Researcher: The target is a phosphoesterase from an Erysipelotrichia bacterium.

Target sequence: MVNYTKIVVMSDSHGYSGNVYFVMDKEKDAHYMFHLGDVCDWPDIFDDLVIIKGNNDYFDLPDKIVTEIAGLRFFLIHSHRQSGFNLKNRLVDLAKENDCDIVLYGHTHMYNDEFVDGIRLLNPGSLYYNRDRSDIGYMIIEIFDDKKYTVTRKFL

Starting minibinder: ETLYELSILEKRRSGNRVTVYYRVRLVRDDGGRVPVDEEDDRATYDADVSDRTIMRLILRERRRRRRR

Predicted complex (target, then binder):
Amino acid sequence: MVNYTKIVVMSDSHGYSGNVYFVMDKEKDAHYMFHLGDVCDWPDIFDDLVIIKGNNDYFDLPDKIVTEIAGLRFFLIHSHRQSGFNLKNRLVDLAKENDCDIVLYGHTHMYNDEFVDGIRLLNPGSLYYNRDRSDIGYMIIEIFDDKKYTVTRKFL
Amino acid sequence: ETLYELSILEKRRSGNRVTVYYRVRLVRDDGGRVPVDEEDDRATYDADVSDRTIMRLILRERRRRRRR
Repeated sequence: MVNYTKIVVMSDSHGYSGNVYFVMDKEKDAHYMFHLGDVCDWPDIFDDLVIIKGNNDYFDLPDKIVTEIAGLRFFLIHSHRQSGFNLKNRLVDLAKENDCDIVLYGHTHMYNDEFVDGIRLLNPGSLYYNRDRSDIGYMIIEIFDDKKYTVTRKFL
Repeated sequence: ETLYELSILEKRRSGNRVTVYYRVRLVRDDGGRVPVDEEDDRATYDADVSDRTIMRLILRERRRRRRR
């Protein structure tokens, strides 16, 4: 049997919780679902969603999560405290300090997928409004045997 | 600011139940290097409970304990 793990990554929905529900229903076969902060709604209305605390969230939520999924180590953060011209370098430093392969981050309202110093930096963009005017969307990470994986941007 | 590191160590199935053995490592950052708090524990769920629900429940329980 080929091993397969599907991860849904979304962020910055800013109270448009209908968009969060739409993604969760559309991708309900996913093994993991992450919201990277600024959900801006009561976290308990989202069953099965792991939520990072953003700068506009006032409930008790994790500020950062490190977890290993299918042999890949993920660092999850909103990134508002790292914001500025050094954002990417600060994210890489955090990943290295925590032995992570991949950083999942939000806050910027800008899709990003790039390698910096061997670390993959992934931002799904916003489920509310993207700064580059692109359609609102989210990200699918699919992990196969031998840590081979793909990253796909999806739009609502 | 708090970092949660979650590692799933083992899952053991018995009938329609699954016991998940896990490690949670907690790092608190209050402007200096704070002690790491690390605990190995286990929890049992119905076997049809999804991986994402298990992760959410473990992290939520650990946050609850921290508040006391």

All structures and binding outcomes here are a model's predictions, not measurements.

In the first round, what do Leu3His, in the binder's first strand, and Arg56His, in its helix, do?

Modeller: The pair ranks worse. Leu3 rests against the target's Lys64, Val66 and Phe75, while Arg56 forms a salt bridge with target Asp44 and hydrogen-bonds to the nearby backbone. Histidine is more polar than leucine and shorter than arginine, so either replacement could hurt. The model cannot place this variant reliably.

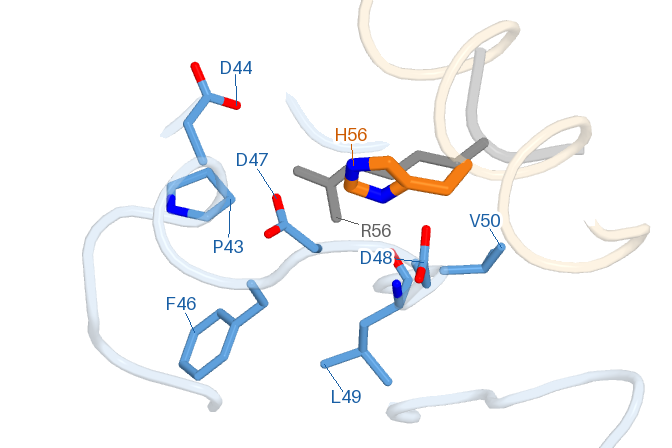
Arg56His near target Asp44, Phe46 and Leu49, with the old side chain gray, the new one orange and target residues blue. Dashes in these pictures mark polar contacts in a single prediction; the description keeps to bonds found in a majority of the models.

Researcher: What about Leu3Lys with Arg63Tyr, in the helix?

Modeller: They come out behind, with no dependable binding arrangement. Lysine would bring a charge to a largely greasy patch, and tyrosine a rigid ring where Arg63 lies along target Leu61 and Pro62. Their effects can't be separated.

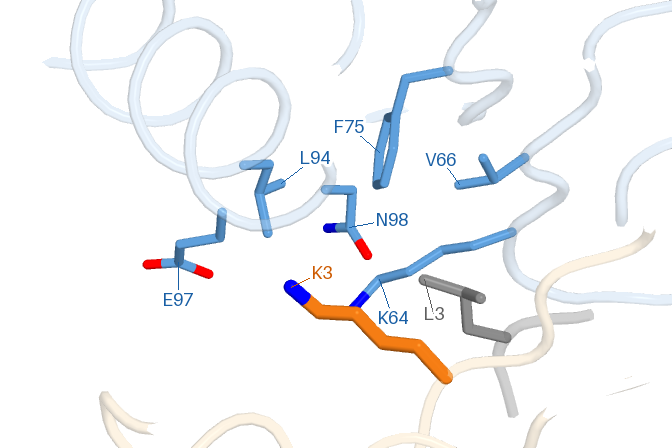
Leu3Lys near target Lys64, Val66 and Phe75, with the variant laid onto the earlier design's pose.

Researcher: And Asp51Pro, early in the helix?

Modeller: It is far more likely to bind, by the model, and becomes the best design so far. Aspartate touches target Tyr32, while proline also lies against His31. Its nonpolar ring probably suits these aromatic neighbours, and it may steady the start of the helix.

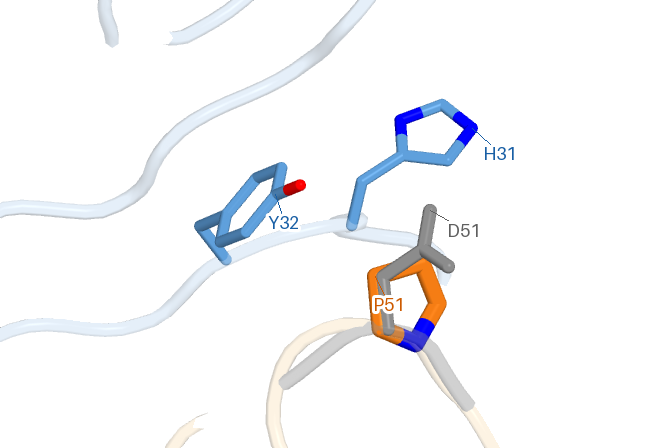
Asp51Pro beside target His31 and Tyr32.

Researcher: With Pro51 in place, how do Glu1Ala, at the first strand's tip, and Arg56Lys fare?

Modeller: They rank far worse. Glu1 forms salt bridges with target Lys64 and Arg81, whereas alanine only grazes Arg81. Lys56 keeps most of arginine's hydrogen bonds to the target backbone but loses the bridge to Asp44. Either loss of charge pairing could contribute.

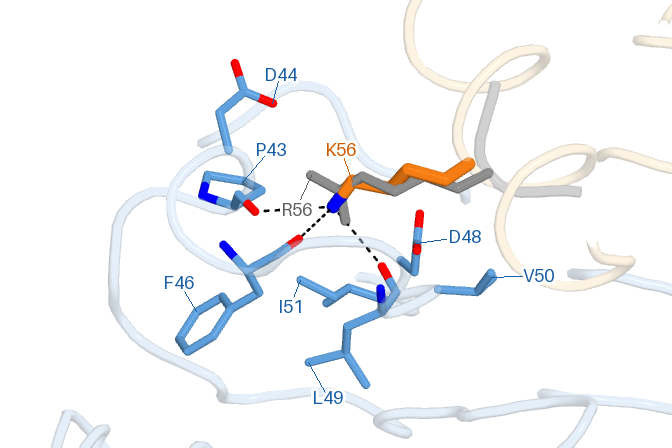
Arg56Lys near target Pro43, Asp44, Phe46 and Leu49.

Researcher: What happens with Thr2Val and Tyr4Ala, both in the first strand?

Modeller: Together they are expected to hurt badly. This strand pairs with the target, backbone to backbone. Val2 stays bonded to target Asp63 but loses Lys64. Ala4 keeps its backbone bonds but gives up tyrosine's contact with target Pro62. Both weakened pairing and lost packing are plausible causes.

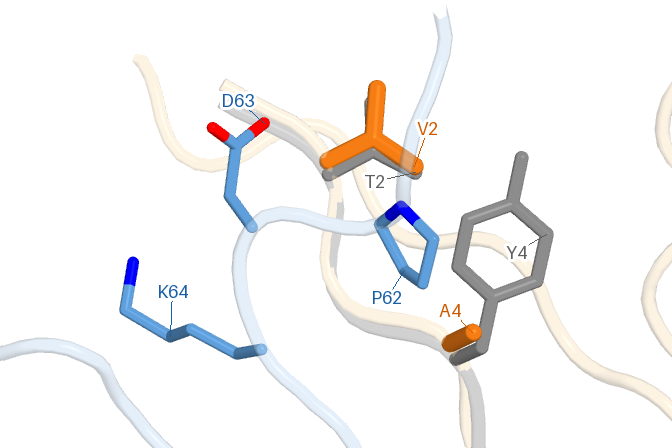
Tyr4Ala and Thr2Val beside target Pro62, Asp63 and Lys64.

Researcher: How about Arg52Gln and Thr53Phe in the helix?

Modeller: They fall far behind, and the binder's placement becomes uncertain. Arg52 hydrogen-bonds to the target backbone at Lys28, Ala30 and His31 and nestles against Tyr32, Met33 and Asp48. Thr53 hydrogen-bonds to that same Asp48. Glutamine lacks arginine's reach and charge, and phenylalanine has no hydroxyl, so either may be responsible.

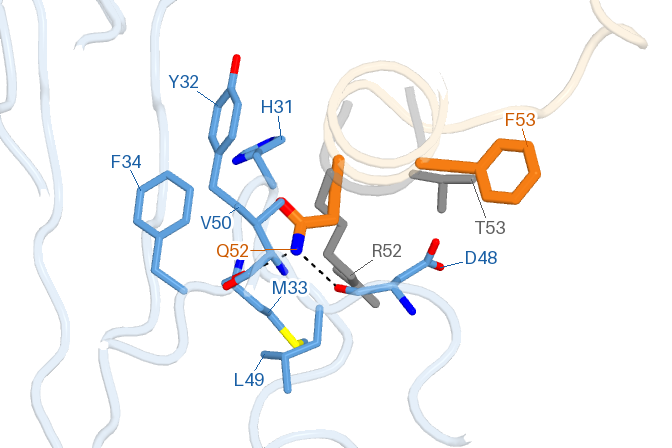
Arg52Gln and Thr53Phe near target His31, Tyr32, Met33 and Asp48.

Researcher: What does Leu6His do, further along the first strand?

Modeller: It is expected to reduce affinity sharply. Histidine keeps leucine's hydrogen bonds to target Val66 and Thr67 and even adds another to Thr67, so the contacts don't explain the drop. Perhaps a polar ring fits the binder's own packing less well.

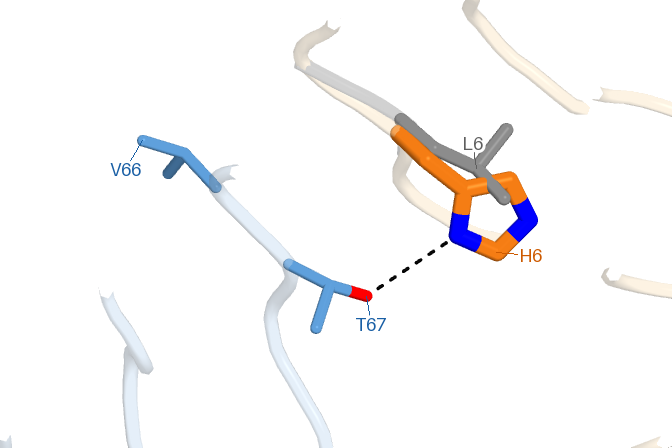
Leu6His beside target Val66 and Thr67.

Researcher: And Arg52Tyr with Met55Leu, also in the helix?

Modeller: That design is much less likely to bind, by the model, which finds no convincing fit. Besides removing Arg52, it changes the methionine lying among target Tyr32, Phe34, Val50 and Thr67. Branched leucine might fit there less easily, though this round can't show that.

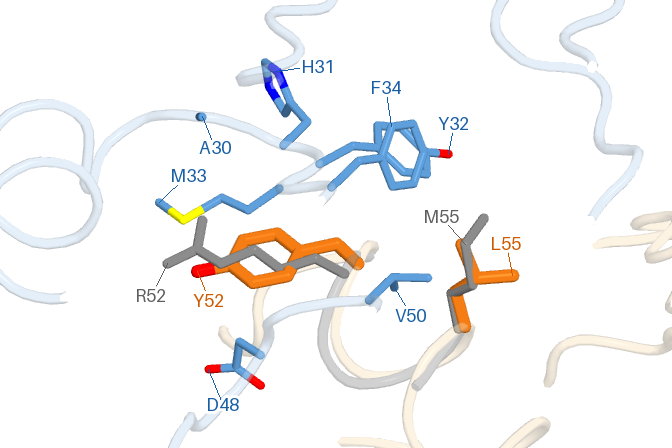
Arg52Tyr and Met55Leu near target His31, Tyr32, Phe34 and Val50.

Researcher: What about Arg52Tyr alone?

Modeller: It too ranks far worse, again without a trustworthy placement. Losing Arg52 is thus enough, and Leu55's effect stays unknown. I infer that the site needs arginine's long, charged arm to reach the target's backbone oxygens, something neither tyrosine nor glutamine reproduces.

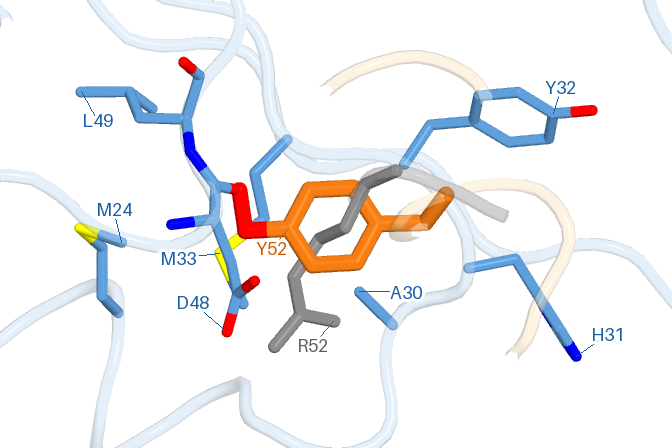
Arg52Tyr near target Ala30, His31, Tyr32 and Asp48.

Researcher: How does Arg66Asn, near the helix's end, compare?

Modeller: It ranks about the same, so Arg66 stays. The salt bridge to target Asp60 goes, and asparagine finds no lasting partner. That bridge seems dispensable, perhaps because it is exposed to water.

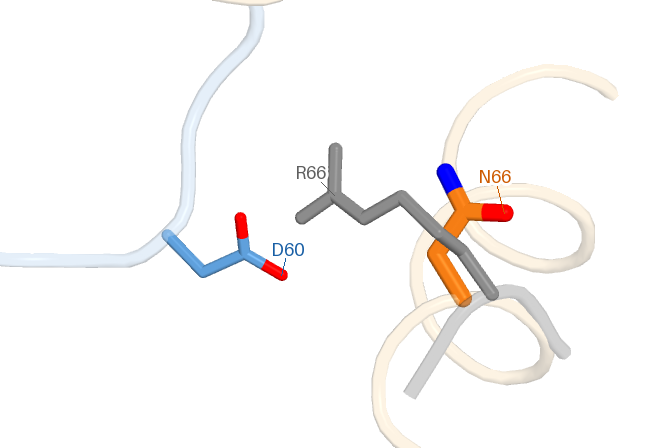
Arg66Asn near target Asp60.

Researcher: And Glu5Gln, in the first strand, with Arg66Trp?

Modeller: They come out level in the prediction and aren't kept. Gln5 still leans on target Val66, trading a salt bridge with Arg73 for a hydrogen bond to Asn98. Trp66 has no stable contact, and binder Leu3 exchanges target Phe75 for Ile65. Neither original charge appears essential.

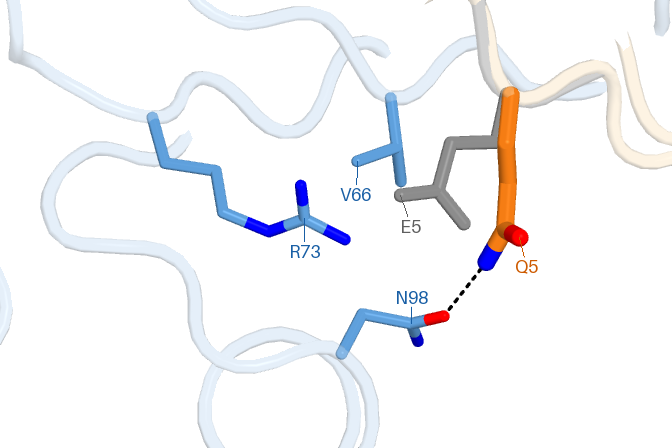
Glu5Gln among target Val66, Arg73 and Asn98.

Researcher: What does Pro51Ala do?

Modeller: It ranks worse. Alanine touches target Tyr32 but loses His31, as with the original aspartate. Proline's advantage therefore probably comes from its ring or rigidity, beyond simply removing a charge.

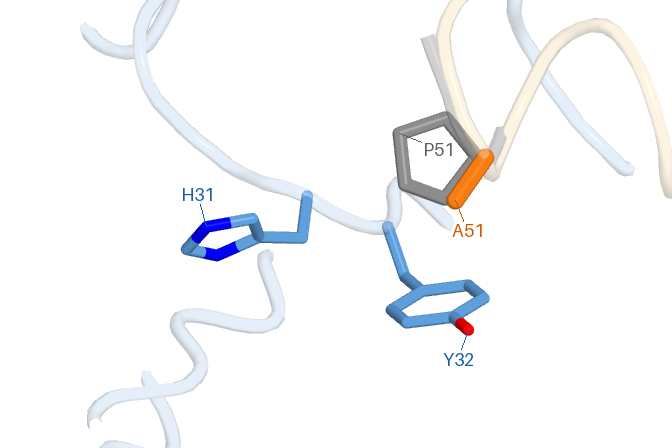
Pro51Ala beside target His31 and Tyr32.

Researcher: What about Thr2Asn?

Modeller: This replacement is expected to help, giving a new best design so far. Asparagine keeps threonine's backbone bonds with target Asp63 and Lys64. The contacts are unchanged and leave the gain unexplained.

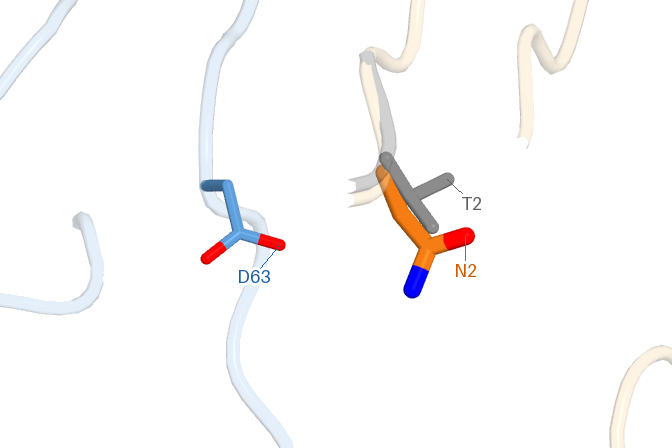
Thr2Asn beside target Asp63.

Researcher: With Asn2 carried forward, how do Ser50Leu, in the loop before the helix, and Arg63Met fare?

Modeller: They come out ahead, and both join the best design so far. Ser50 has no regular partner, while leucine brushes target Lys28 and Ala30. Met63 loses arginine's hydrogen bond to the target's Asp60 backbone but still lies along Asp60, Leu61 and Pro62. Extra nonpolar contact may help, though neither replacement can be credited alone.

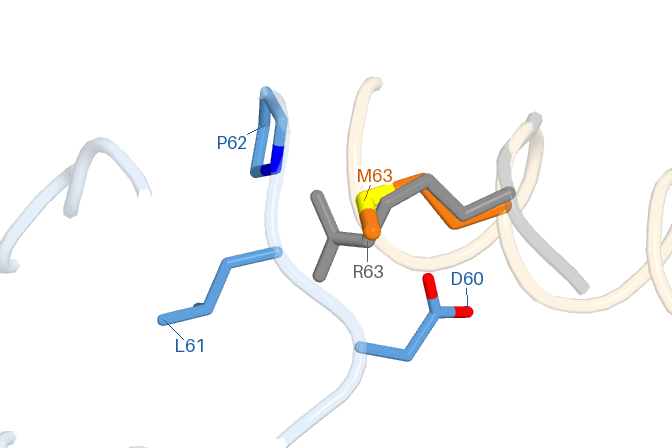
Arg63Met along target Asp60, Leu61 and Pro62.

Researcher: From there, what about Leu3Glu with Asp46Pro, in the third strand?

Modeller: The design ranks worse. Position 46 has no steady target contact before or after. Glu3 abandons target Val66 and Phe75 and forms salt bridges with Lys64 and Arg81, displacing binder Glu1 from Lys64. Binder Tyr4 now pairs with target Asp63, suggesting that the strand slips along its partner. Proline could also disturb the binder's own sheet.

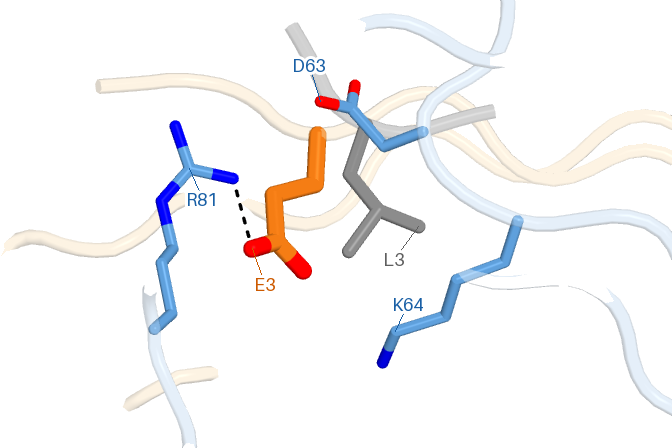
Leu3Glu near target Asp63, Lys64 and Arg81, with the old binder laid onto the new pose.

Researcher: And Glu5Pro?

Modeller: It lands far behind in the prediction. The bridge to target Arg73 goes, contact with Val66 fades, and binder Leu3 lets go of Val66 and Phe75. Since glutamine seemed tolerated here, the likelier cause is proline distorting the strand.

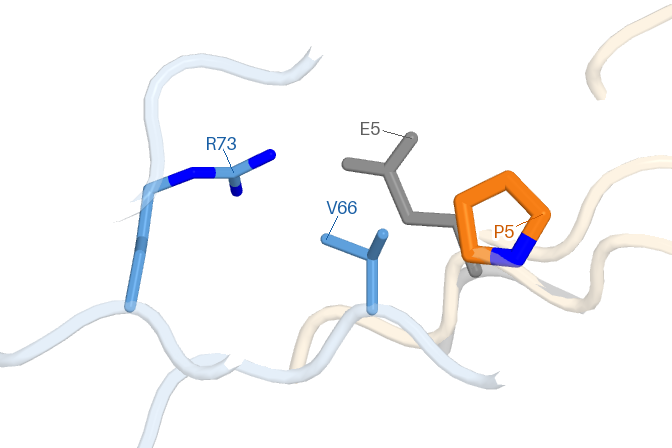
Glu5Pro near target Val66 and Arg73.

Researcher: What about Leu3Glu with Glu10Ala, later in that strand?

Modeller: They are expected to reduce affinity greatly. Neither residue at position 10 holds on to the target, and Glu3 again leaves the greasy patch for target Lys64 and Arg81. The repeated slip points toward Leu3Glu, although Ala10 may add a cost within the binder.

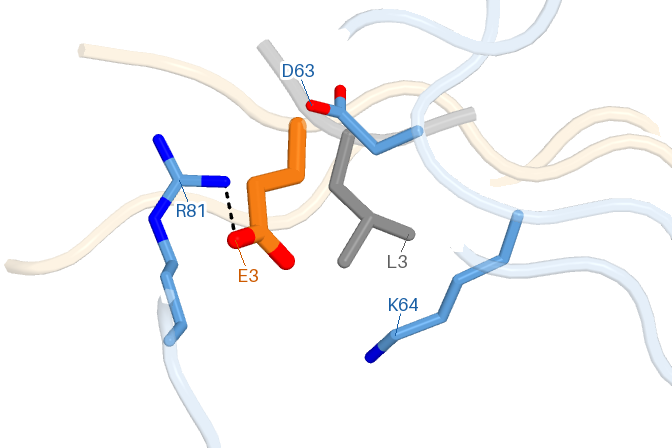
Leu3Glu beside target Asp63, Lys64 and Arg81, with the old binder laid onto the new pose.

Researcher: How do Glu1Gln and Arg56Lys fare together?

Modeller: Their ranking is about unchanged, and they aren't kept. Gln1 loses the salt bridges but hydrogen-bonds to target Lys64 and still rests on Asp63 and Arg81. Lys56 loses target Asp44 and Phe46, keeping Asp48 and Leu49. This hints that alanine at position 1 drove the earlier drop with Lys56, though the surrounding design has since changed.

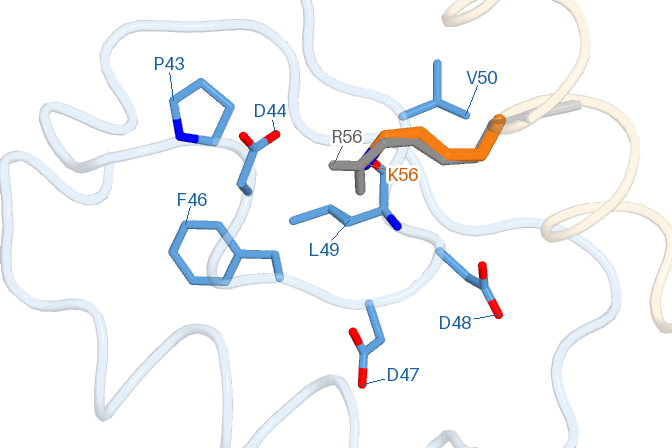
Arg56Lys near target Asp44, Phe46, Asp48 and Leu49.

Researcher: Which design is best overall, and what does this target want?

Modeller: The one carrying Thr2Asn, Ser50Leu, Asp51Pro and Arg63Met. It ranks far better than the start, and its predicted interface is confident.

Final sequence: ENLYELSILEKRRSGNRVTVYYRVRLVRDDGGRVPVDEEDDRATYDADVLPRTIMRLILRERMRRRRR

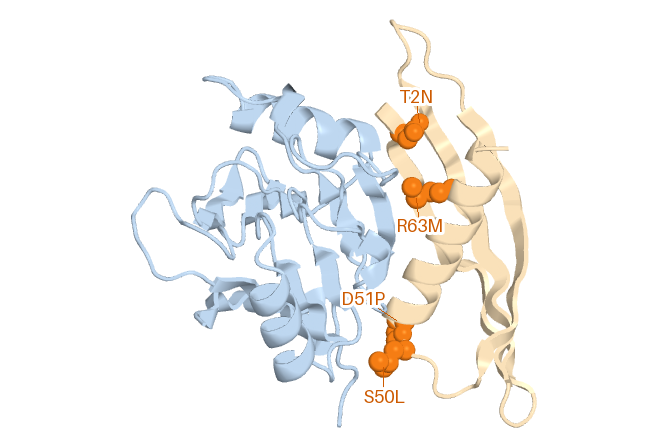
The whole final complex, with the target pale blue, the binder pale orange and side chains that differ from the start as orange spheres.

The predictions favor a binder strand paired with target residues 63 to 67. It does best with a long polar side chain at position 1, asparagine at 2 and leucine at 6. Leu3 against target Val66 and Phe75 and Tyr4 against Pro62 also look worth keeping, though neither is replaced alone.

In the helix, they favor proline at 51 against target His31 and Tyr32, and arginine at 52 reaching the target backbone. Leu50 and Met63 help as a pair. The best design also keeps Thr53 and Arg56 by the target's acidic Asp44 and Asp48, and nonpolar Met55 against Tyr32 and Phe34. The salt bridges from binder positions 5, 56 and 66 appear more negotiable.

The things to avoid, by the model, are replacing Arg52 or Pro51, putting a polar or charged residue at 3, trimming position 1 or 4 to alanine, and placing histidine at 6 or proline within the pairing strand.